A binder for this site on NadR, a transcription repressor from Bacillota, had to satisfy two kinds of chemistry at once: a helical face where small hydrophobic side chains lay between arginines, and an exposed strand edge offering backbone hydrogen bonds.

Target sequence: MEGQDRRNKLTRILEEAKEPVSGTELSKKLGVSRQVIVQDIALLRAVNKNIISTTKGYLIYKQDKQKVNRCFITRHTAEEIEDELNTIVDNGGKVLDVIVMHDLYGEISVDLIIKNRKDVADFIEKVKTRKTVPLMDLTNGTHLHTVEADSEEVLDQIERVLREKNYLVNSTSFGKE

Starting design, a 65-residue minibinder: DDELYEEIYVIESDDGFYFVLEENEIFYNEKKKSFKLLYADEDDPELLELLFEFAPYYIEYLKNQ

Modelled complex:
Amino acid sequence: MEGQDRRNKLTRILEEAKEPVSGTELSKKLGVSRQVIVQDIALLRAVNKNIISTTKGYLIYKQDKQKVNRCFITRHTAEEIEDELNTIVDNGGKVLDVIVMHDLYGEISVDLIIKNRKDVADFIEKVKTRKTVPLMDLTNGTHLHTVEADSEEVLDQIERVLREKNYLVNSTSFGKE
Amino acid sequence: DDELYEEIYVIESDDGFYFVLEENEIFYNEKKKSFKLLYADEDDPELLELLFEFAPYYIEYLKNQ
């Protein structure tokens, strides 16, 4: 299968999928190595395909323009990570990513897409089993989350609860006030 | 035994560069000096670390051509 034809088929698979598609499944369906799948995904991203890598595989994510985003700077212990994430989703937030400051490499971001307590539990299990190695250094460090919500009022409530729990750094949030 | 030769694929986009090595993919924004981890082979963390080290080196190489 020629490279462009393969990438077109890959795109159709992701566009038609209702759930994330694993790299292993794509490798089998397209008859190429997982390395070639990763290369194809990178090429598709370079031409503006919104392909997100999740713990369950690849999906095409389309941002809802009617929603709003805010970045929260948080600090807490590793044991508090689950409560932080549950607090956000329980109050109507969707966690889109995590951004950490790595001692050697600086700012590193990772897409997450955590919408509910089930997603939080799945993520915590991956952290415990080291399935997301770059995220294993979330202990005691300052990190950032981009949170999507239906309105600024929902984001204000999330901020308020995170502040009450002492999870926020710079409680005035982002934006010069 | 295992394959010892690896090639790093570099793909330029409007706002940065994608780097691919085996089953690892990162994005590097040179202007922000920041990374996005897009996929990682958790069985071989050395390859991912190589990408994080290689990306800024490669961009500096390009700037000095």

The binder laid its sheet across the target helix running from Arg34 to Ala46, and paired its fourth strand with the target's Glu107 and Ser109. All structures and binding effects here were computed, not measured. Each round altered the best design so far, the incumbent, and was judged against it.

With E25K, in the first round, the modelled complex seemed far more loosely bound. Glu25, on the binder's third strand, had rested on target Ala42 and formed a salt bridge with Arg45. The variant could not be placed reliably, but a positive charge beside that arginine was a plausible cause.

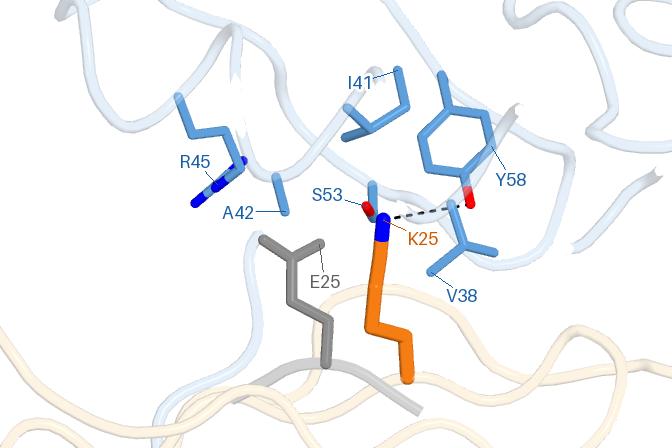
E25K near target Ala42 and Arg45, with the old side chain gray, the new one orange and target residues blue. Dashes in these pictures mark polar contacts in a single prediction; a bond that most other predictions lack is treated as absent in the text.

For E25M, the prediction was enhanced affinity. Methionine gave up the salt bridge and lay against target Val38, Ile41 and Ala42, while binder Tyr18 gained a hydrogen bond to the backbone of target Arg45. Covering this hydrophobic patch was apparently worth more than pairing the charge beside it. This variant became the incumbent.

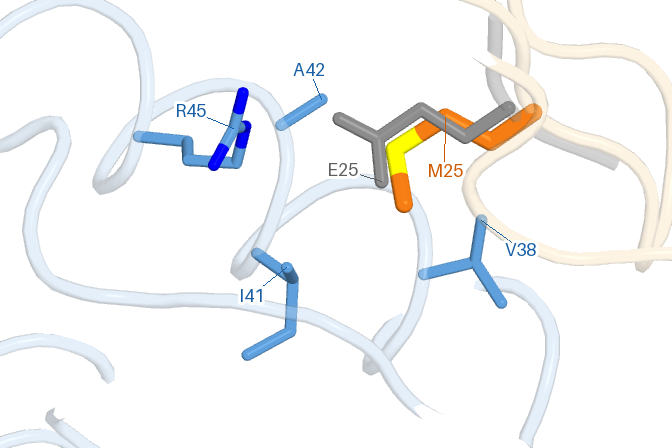
E25M with target Val38, Ile41, Ala42 and Arg45.

The E23D variant was expected to bind less tightly than the incumbent. The shorter acid in this binder loop kept its salt bridge to target Arg34 but no longer reached Gln35, and the binder's second helix lost touch with target Leu135. Reduced coverage may have explained the drop, and the change was set aside.

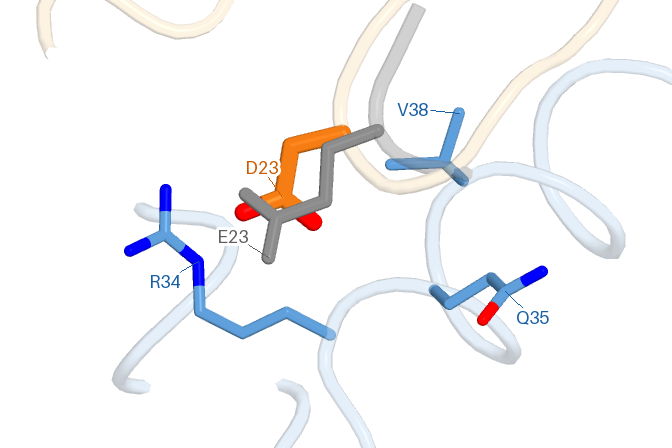
E23D with target Arg34, Gln35 and Val38.

The binder bearing Y9P+E23I+K36F+L37Y fell far short of the incumbent in the predictions. Pro9 only grazed target Gln39, where tyrosine had packed, and proline suits a strand poorly. Ile23 and Phe36 forfeited salt bridges to target Arg34 and Asp111. Tyr37 kept the backbone pairing with target Ser109, but the binder shifted as a whole. No single change could be blamed.

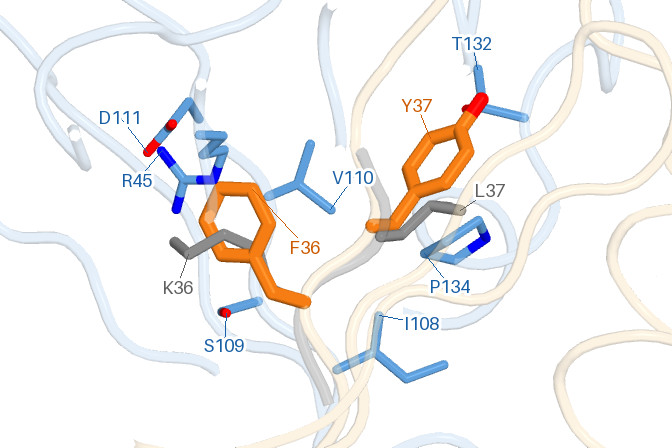
L37Y and K36F with target Arg45, Ser109, Val110 and Asp111.

Modeling suggested that, upon D2K+E23D+F35Y+Y39P, the binder gained affinity. Lys2, in the first helix, made no lasting contact, Asp23 still paired with target Arg34, and Tyr35 reproduced the phenylalanine's strand pairing and its packing against target Tyr105 and Ile108. The clearest difference was in the loop after the fourth strand. Where Tyr39 had only brushed the surface, proline nestled against target Ser53, Thr54, Thr55 and Val110, and binder Asp41 reached target Ser22 and Gly23.

Proline may have set the loop in a favorable shape, though it was not tested alone. All four changes entered the incumbent, including E23D, which had been unfavorable by itself.

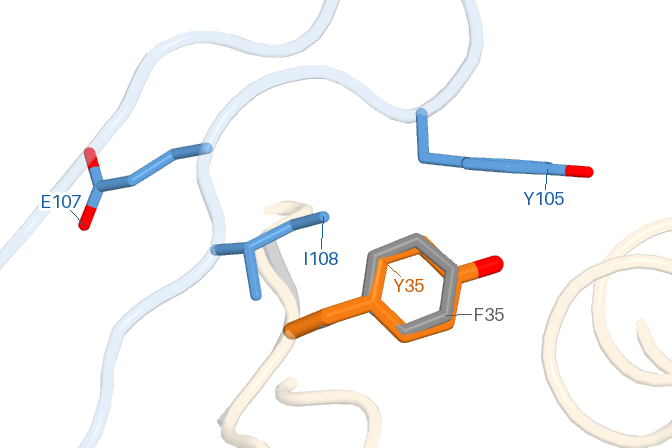
F35Y with target Tyr105, Glu107 and Ile108.

With Y18L, the predicted complex seemed much looser. Tyr18, on the binder's second strand, had covered target Ala42, Arg45 and Ala46 and hydrogen-bonded to Arg45. Leucine met Leu43 instead, and the binder moved, pulling its first strand off contacts with target Gln39, Leu43 and Ala46. The broad ring with its polar tip probably helped hold the sheet in place on the helix.

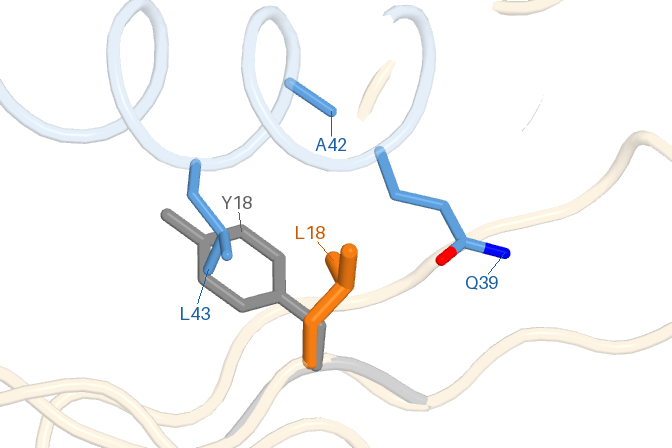
Y18L with target Gln39, Ala42 and Leu43, the old binder laid onto the new pose.

The next round's E22S+D23W+Y35I+E53Y was computed to be strongly affinity-reducing. Binder position 22 remained marginal to target Gln35, and Trp23 touched target Arg34 without the salt bridge. Ile35 preserved the strand pairing but lost target Tyr105. The new Tyr53, on the second helix, did reach Tyr105, evidently without making up for the combined losses.

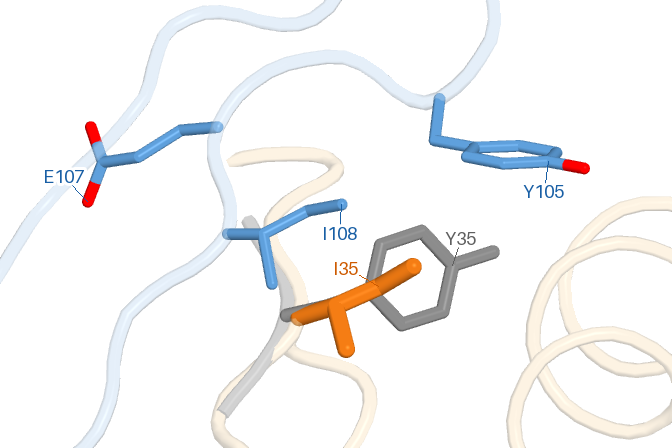
Y35I with target Tyr105, Glu107 and Ile108.

The Y9W+I11M+S13F+L37K variant was predicted to bind far less tightly. On the first strand, Trp9 merely skimmed target Gln39, Met11 traded Leu43 for Gln39, and Phe13 added contact with Leu43. Meanwhile binder Tyr18 and Met25 lost target Ala46 and Ala42 respectively, so the extra bulk may have propped the sheet away from the helix. Lys37 kept the leucine's contacts but brought a charge against the target's hydrophobic Val110.

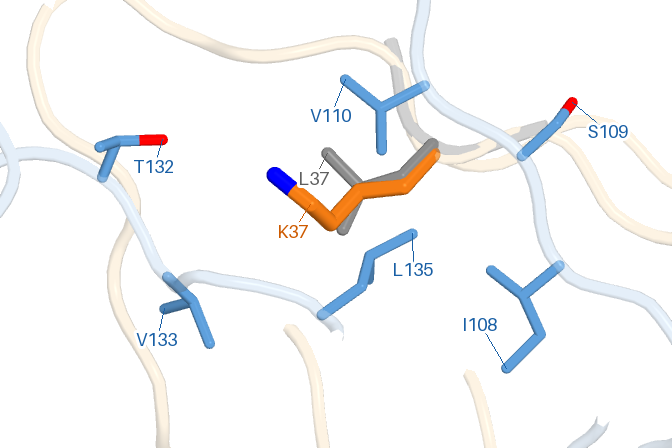
L37K with target Ile108, Ser109 and Val110.

The binder bearing Y9H+Y18F+K36I+D41V badly underperformed the incumbent in the model. His9 swapped packing against target Gln39 for a hydrogen bond to Gln35. Phe18 kept the ring contacts but lost the hydrogen bond to target Arg45, and Ile36 lost the salt bridge to target Asp111. Asp41 had hydrogen-bonded to the backbone of target Gly23 and Thr24 at the start of a helix, a classic seat for a carboxylate, and valine could not replace it. The polar losses came together, so their shares were unknown.

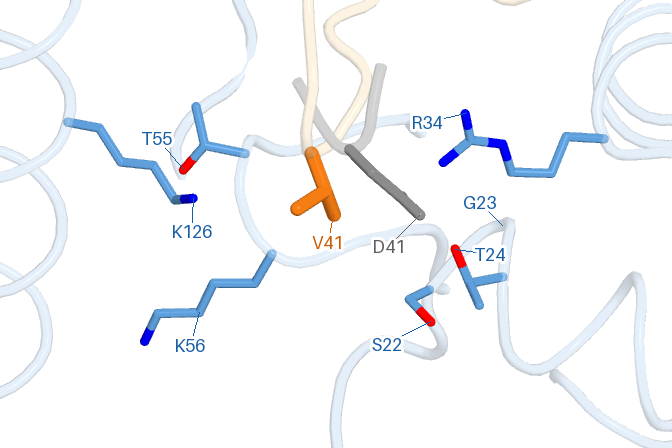
D41V with target Ser22, Gly23, Thr24 and Lys126.

Modeling indicated a large loss of affinity upon Y9S+D23W+P39W+D41H. No dependable binding arrangement emerged, so only the old contacts offered clues. The changes removed the ring on target Gln39 and the acids facing target Arg34 and Thr24, and put the largest side chain where proline had fitted closely.

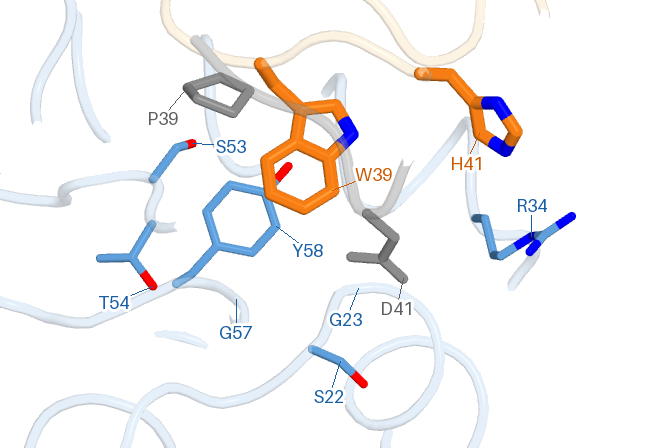
P39W and D41H with target Ser22, Gly23, Ser53 and Thr54.

With K36R, the computed complex seemed about as tightly bound as before. Arginine on the binder's fourth strand retained the salt bridge to target Asp111 and added a hydrogen bond to Ser109, but it also approached the like charge of target Arg45. These effects may have cancelled, and the incumbent kept its lysine.

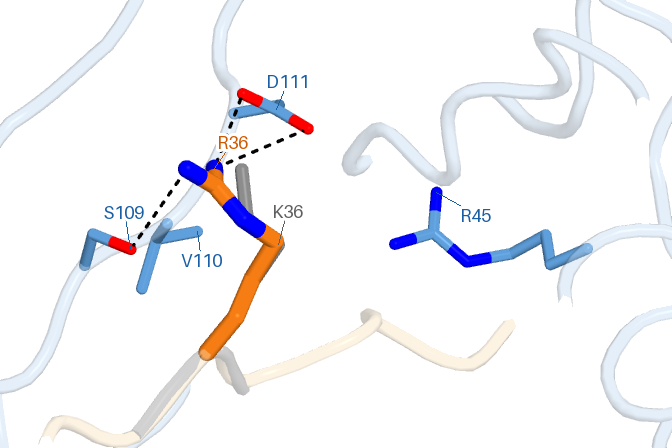
K36R with target Arg45, Ser109 and Asp111.

The predicted effect of Y18E+Y35V+P39Y+D41N was sharply reduced affinity. Glu18 formed a salt bridge with target Arg45 but left Ala46 uncovered. Val35 maintained the backbone pairing while losing target Tyr105 and Ile108. Tyr39 retained only target Ser53 of the proline's neighbors, and Asn41, though close to aspartate in shape, held no stable contact. The new ion pair apparently could not offset so much lost contact.

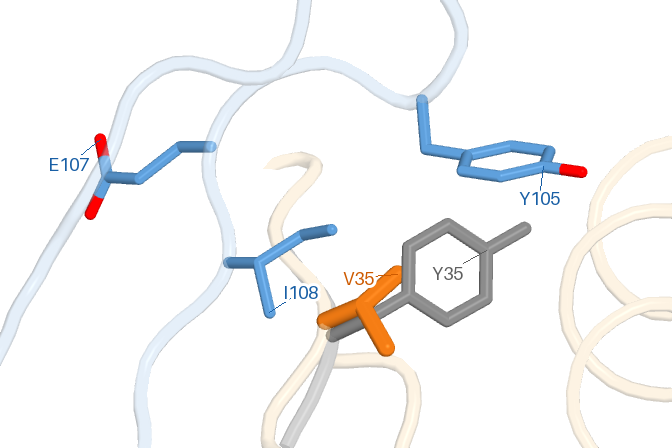
Y35V with target Tyr105, Glu107 and Ile108.

The S34D+D41S+D43E+L48K variant was expected to bind much more weakly. Its position on the target was uncertain, leaving the causes to inference. Ser34 had lain against target Glu107, where an acid would risk repulsion. Both altered loop aspartates had been hydrogen-bonding residues, Asp41 at target Gly23 and Thr24, and Asp43 along target Lys131, Thr132 and Val133. Leu48, in the second helix, had hardly met the target.

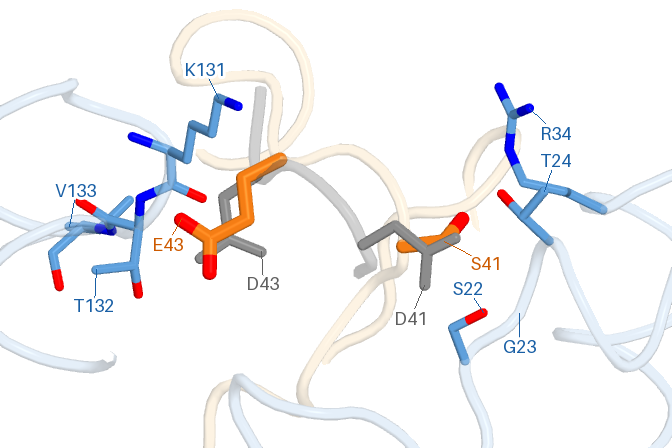
D41S and D43E with target Gly23, Thr24, Lys131 and Thr132, the variant laid onto the earlier design's pose.

The binder bearing Y9G+Y18K+L37K+D41G performed far worse than the incumbent computationally. Again no trustworthy placement was found. The glycines stripped away side chains that had met target Gln39 and Thr24, and probably loosened the binder itself. The lysines put positive charge where Tyr18 had faced target Arg45 and where Leu37 had met target Val110.

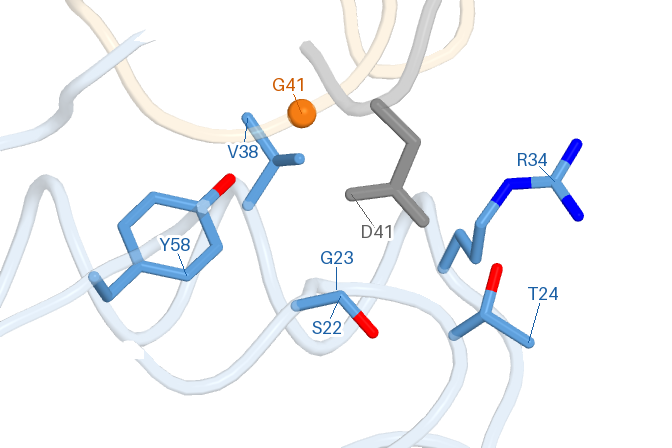
D41G with target Ser22, Gly23 and Thr24, the variant laid onto the earlier design's pose.

Upon E12R+E22I+M25P+P39R, modeling pointed to a steep loss of affinity. The model could not settle how this variant sat. Binder Glu12 and Glu22 had been peripheral, making the other changes likelier suspects. Pro25 removed the methionine over target Val38 and Ala42 and could have distorted the third strand, while Arg39 replaced the compact proline with a long, charged side chain.

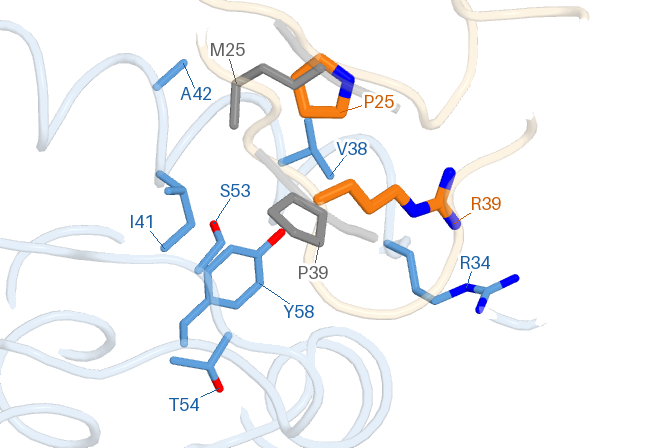
P39R and M25P with target Val38, Ala42, Ser53 and Thr54.

With E53V, the modelled complex seemed just as tightly bound. Glutamate and valine alike, on the binder's second helix, only grazed target Tyr105, and the loss of a hydrogen bond between binder Asp43 and target Val133 had no evident cost. The position appeared to contribute little, and the incumbent stood.

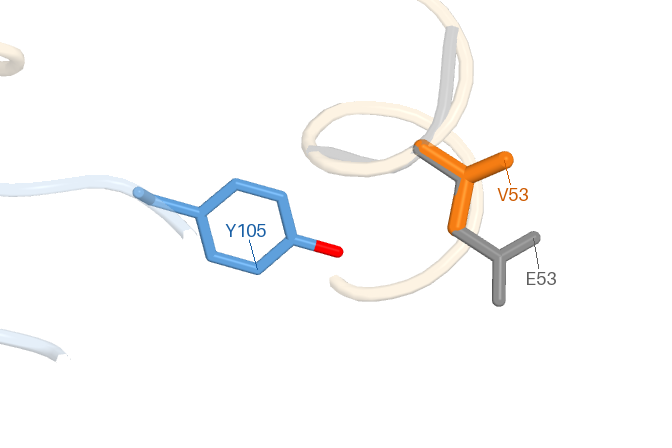
E53V with target Tyr105.

The best design overall was therefore the one from round five, carrying D2K+E23D+E25M+F35Y+Y39P. It was predicted to bind better than the start, with a confidently modelled interface.

Final sequence: DKELYEEIYVIESDDGFYFVLEDNMIFYNEKKKSYKLLPADEDDPELLELLFEFAPYYIEYLKNQ

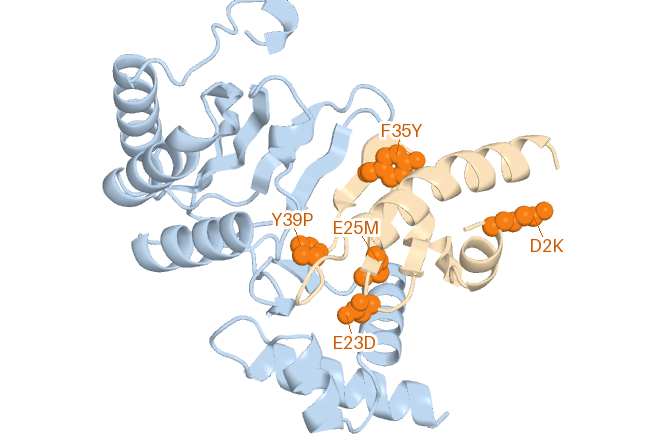
The whole final complex, with the target pale blue, the binder pale orange and side chains differing from the start as orange spheres.

On the target's helix, the predictions favored methionine at binder position 25, over Val38 and Ala42, and tyrosine at 18, across Ala42, Arg45 and Ala46. These preferences had the firmest support, from single changes that also disfavored lysine at 25 and leucine at 18. Binder Tyr9 and Ile11 completed this face, with an acid at 23 for target Arg34, where glutamate did better in the only direct comparison.

Along the target's strand edge, the favored design paired its backbone through positions 35 and 37. It offered an aromatic ring at 35 and Phe52 to target Tyr105 and Ile108, leucine at 37 to Val110, and a positive charge at 36 to Asp111, with lysine and arginine predicted to serve about equally. In the following loop, it used proline at 39 against target Ser53 to Thr55, and aspartates at 41 and 43 to bond with target Gly23, Thr24 and Thr132. Most of these preferences rested on combined changes and were less certain. With that caution, the predictions argued against proline within the binder's strands, added bulk on its first strand, small aliphatic residues at 35, charge at 37, and replacing Pro39 or Asp41.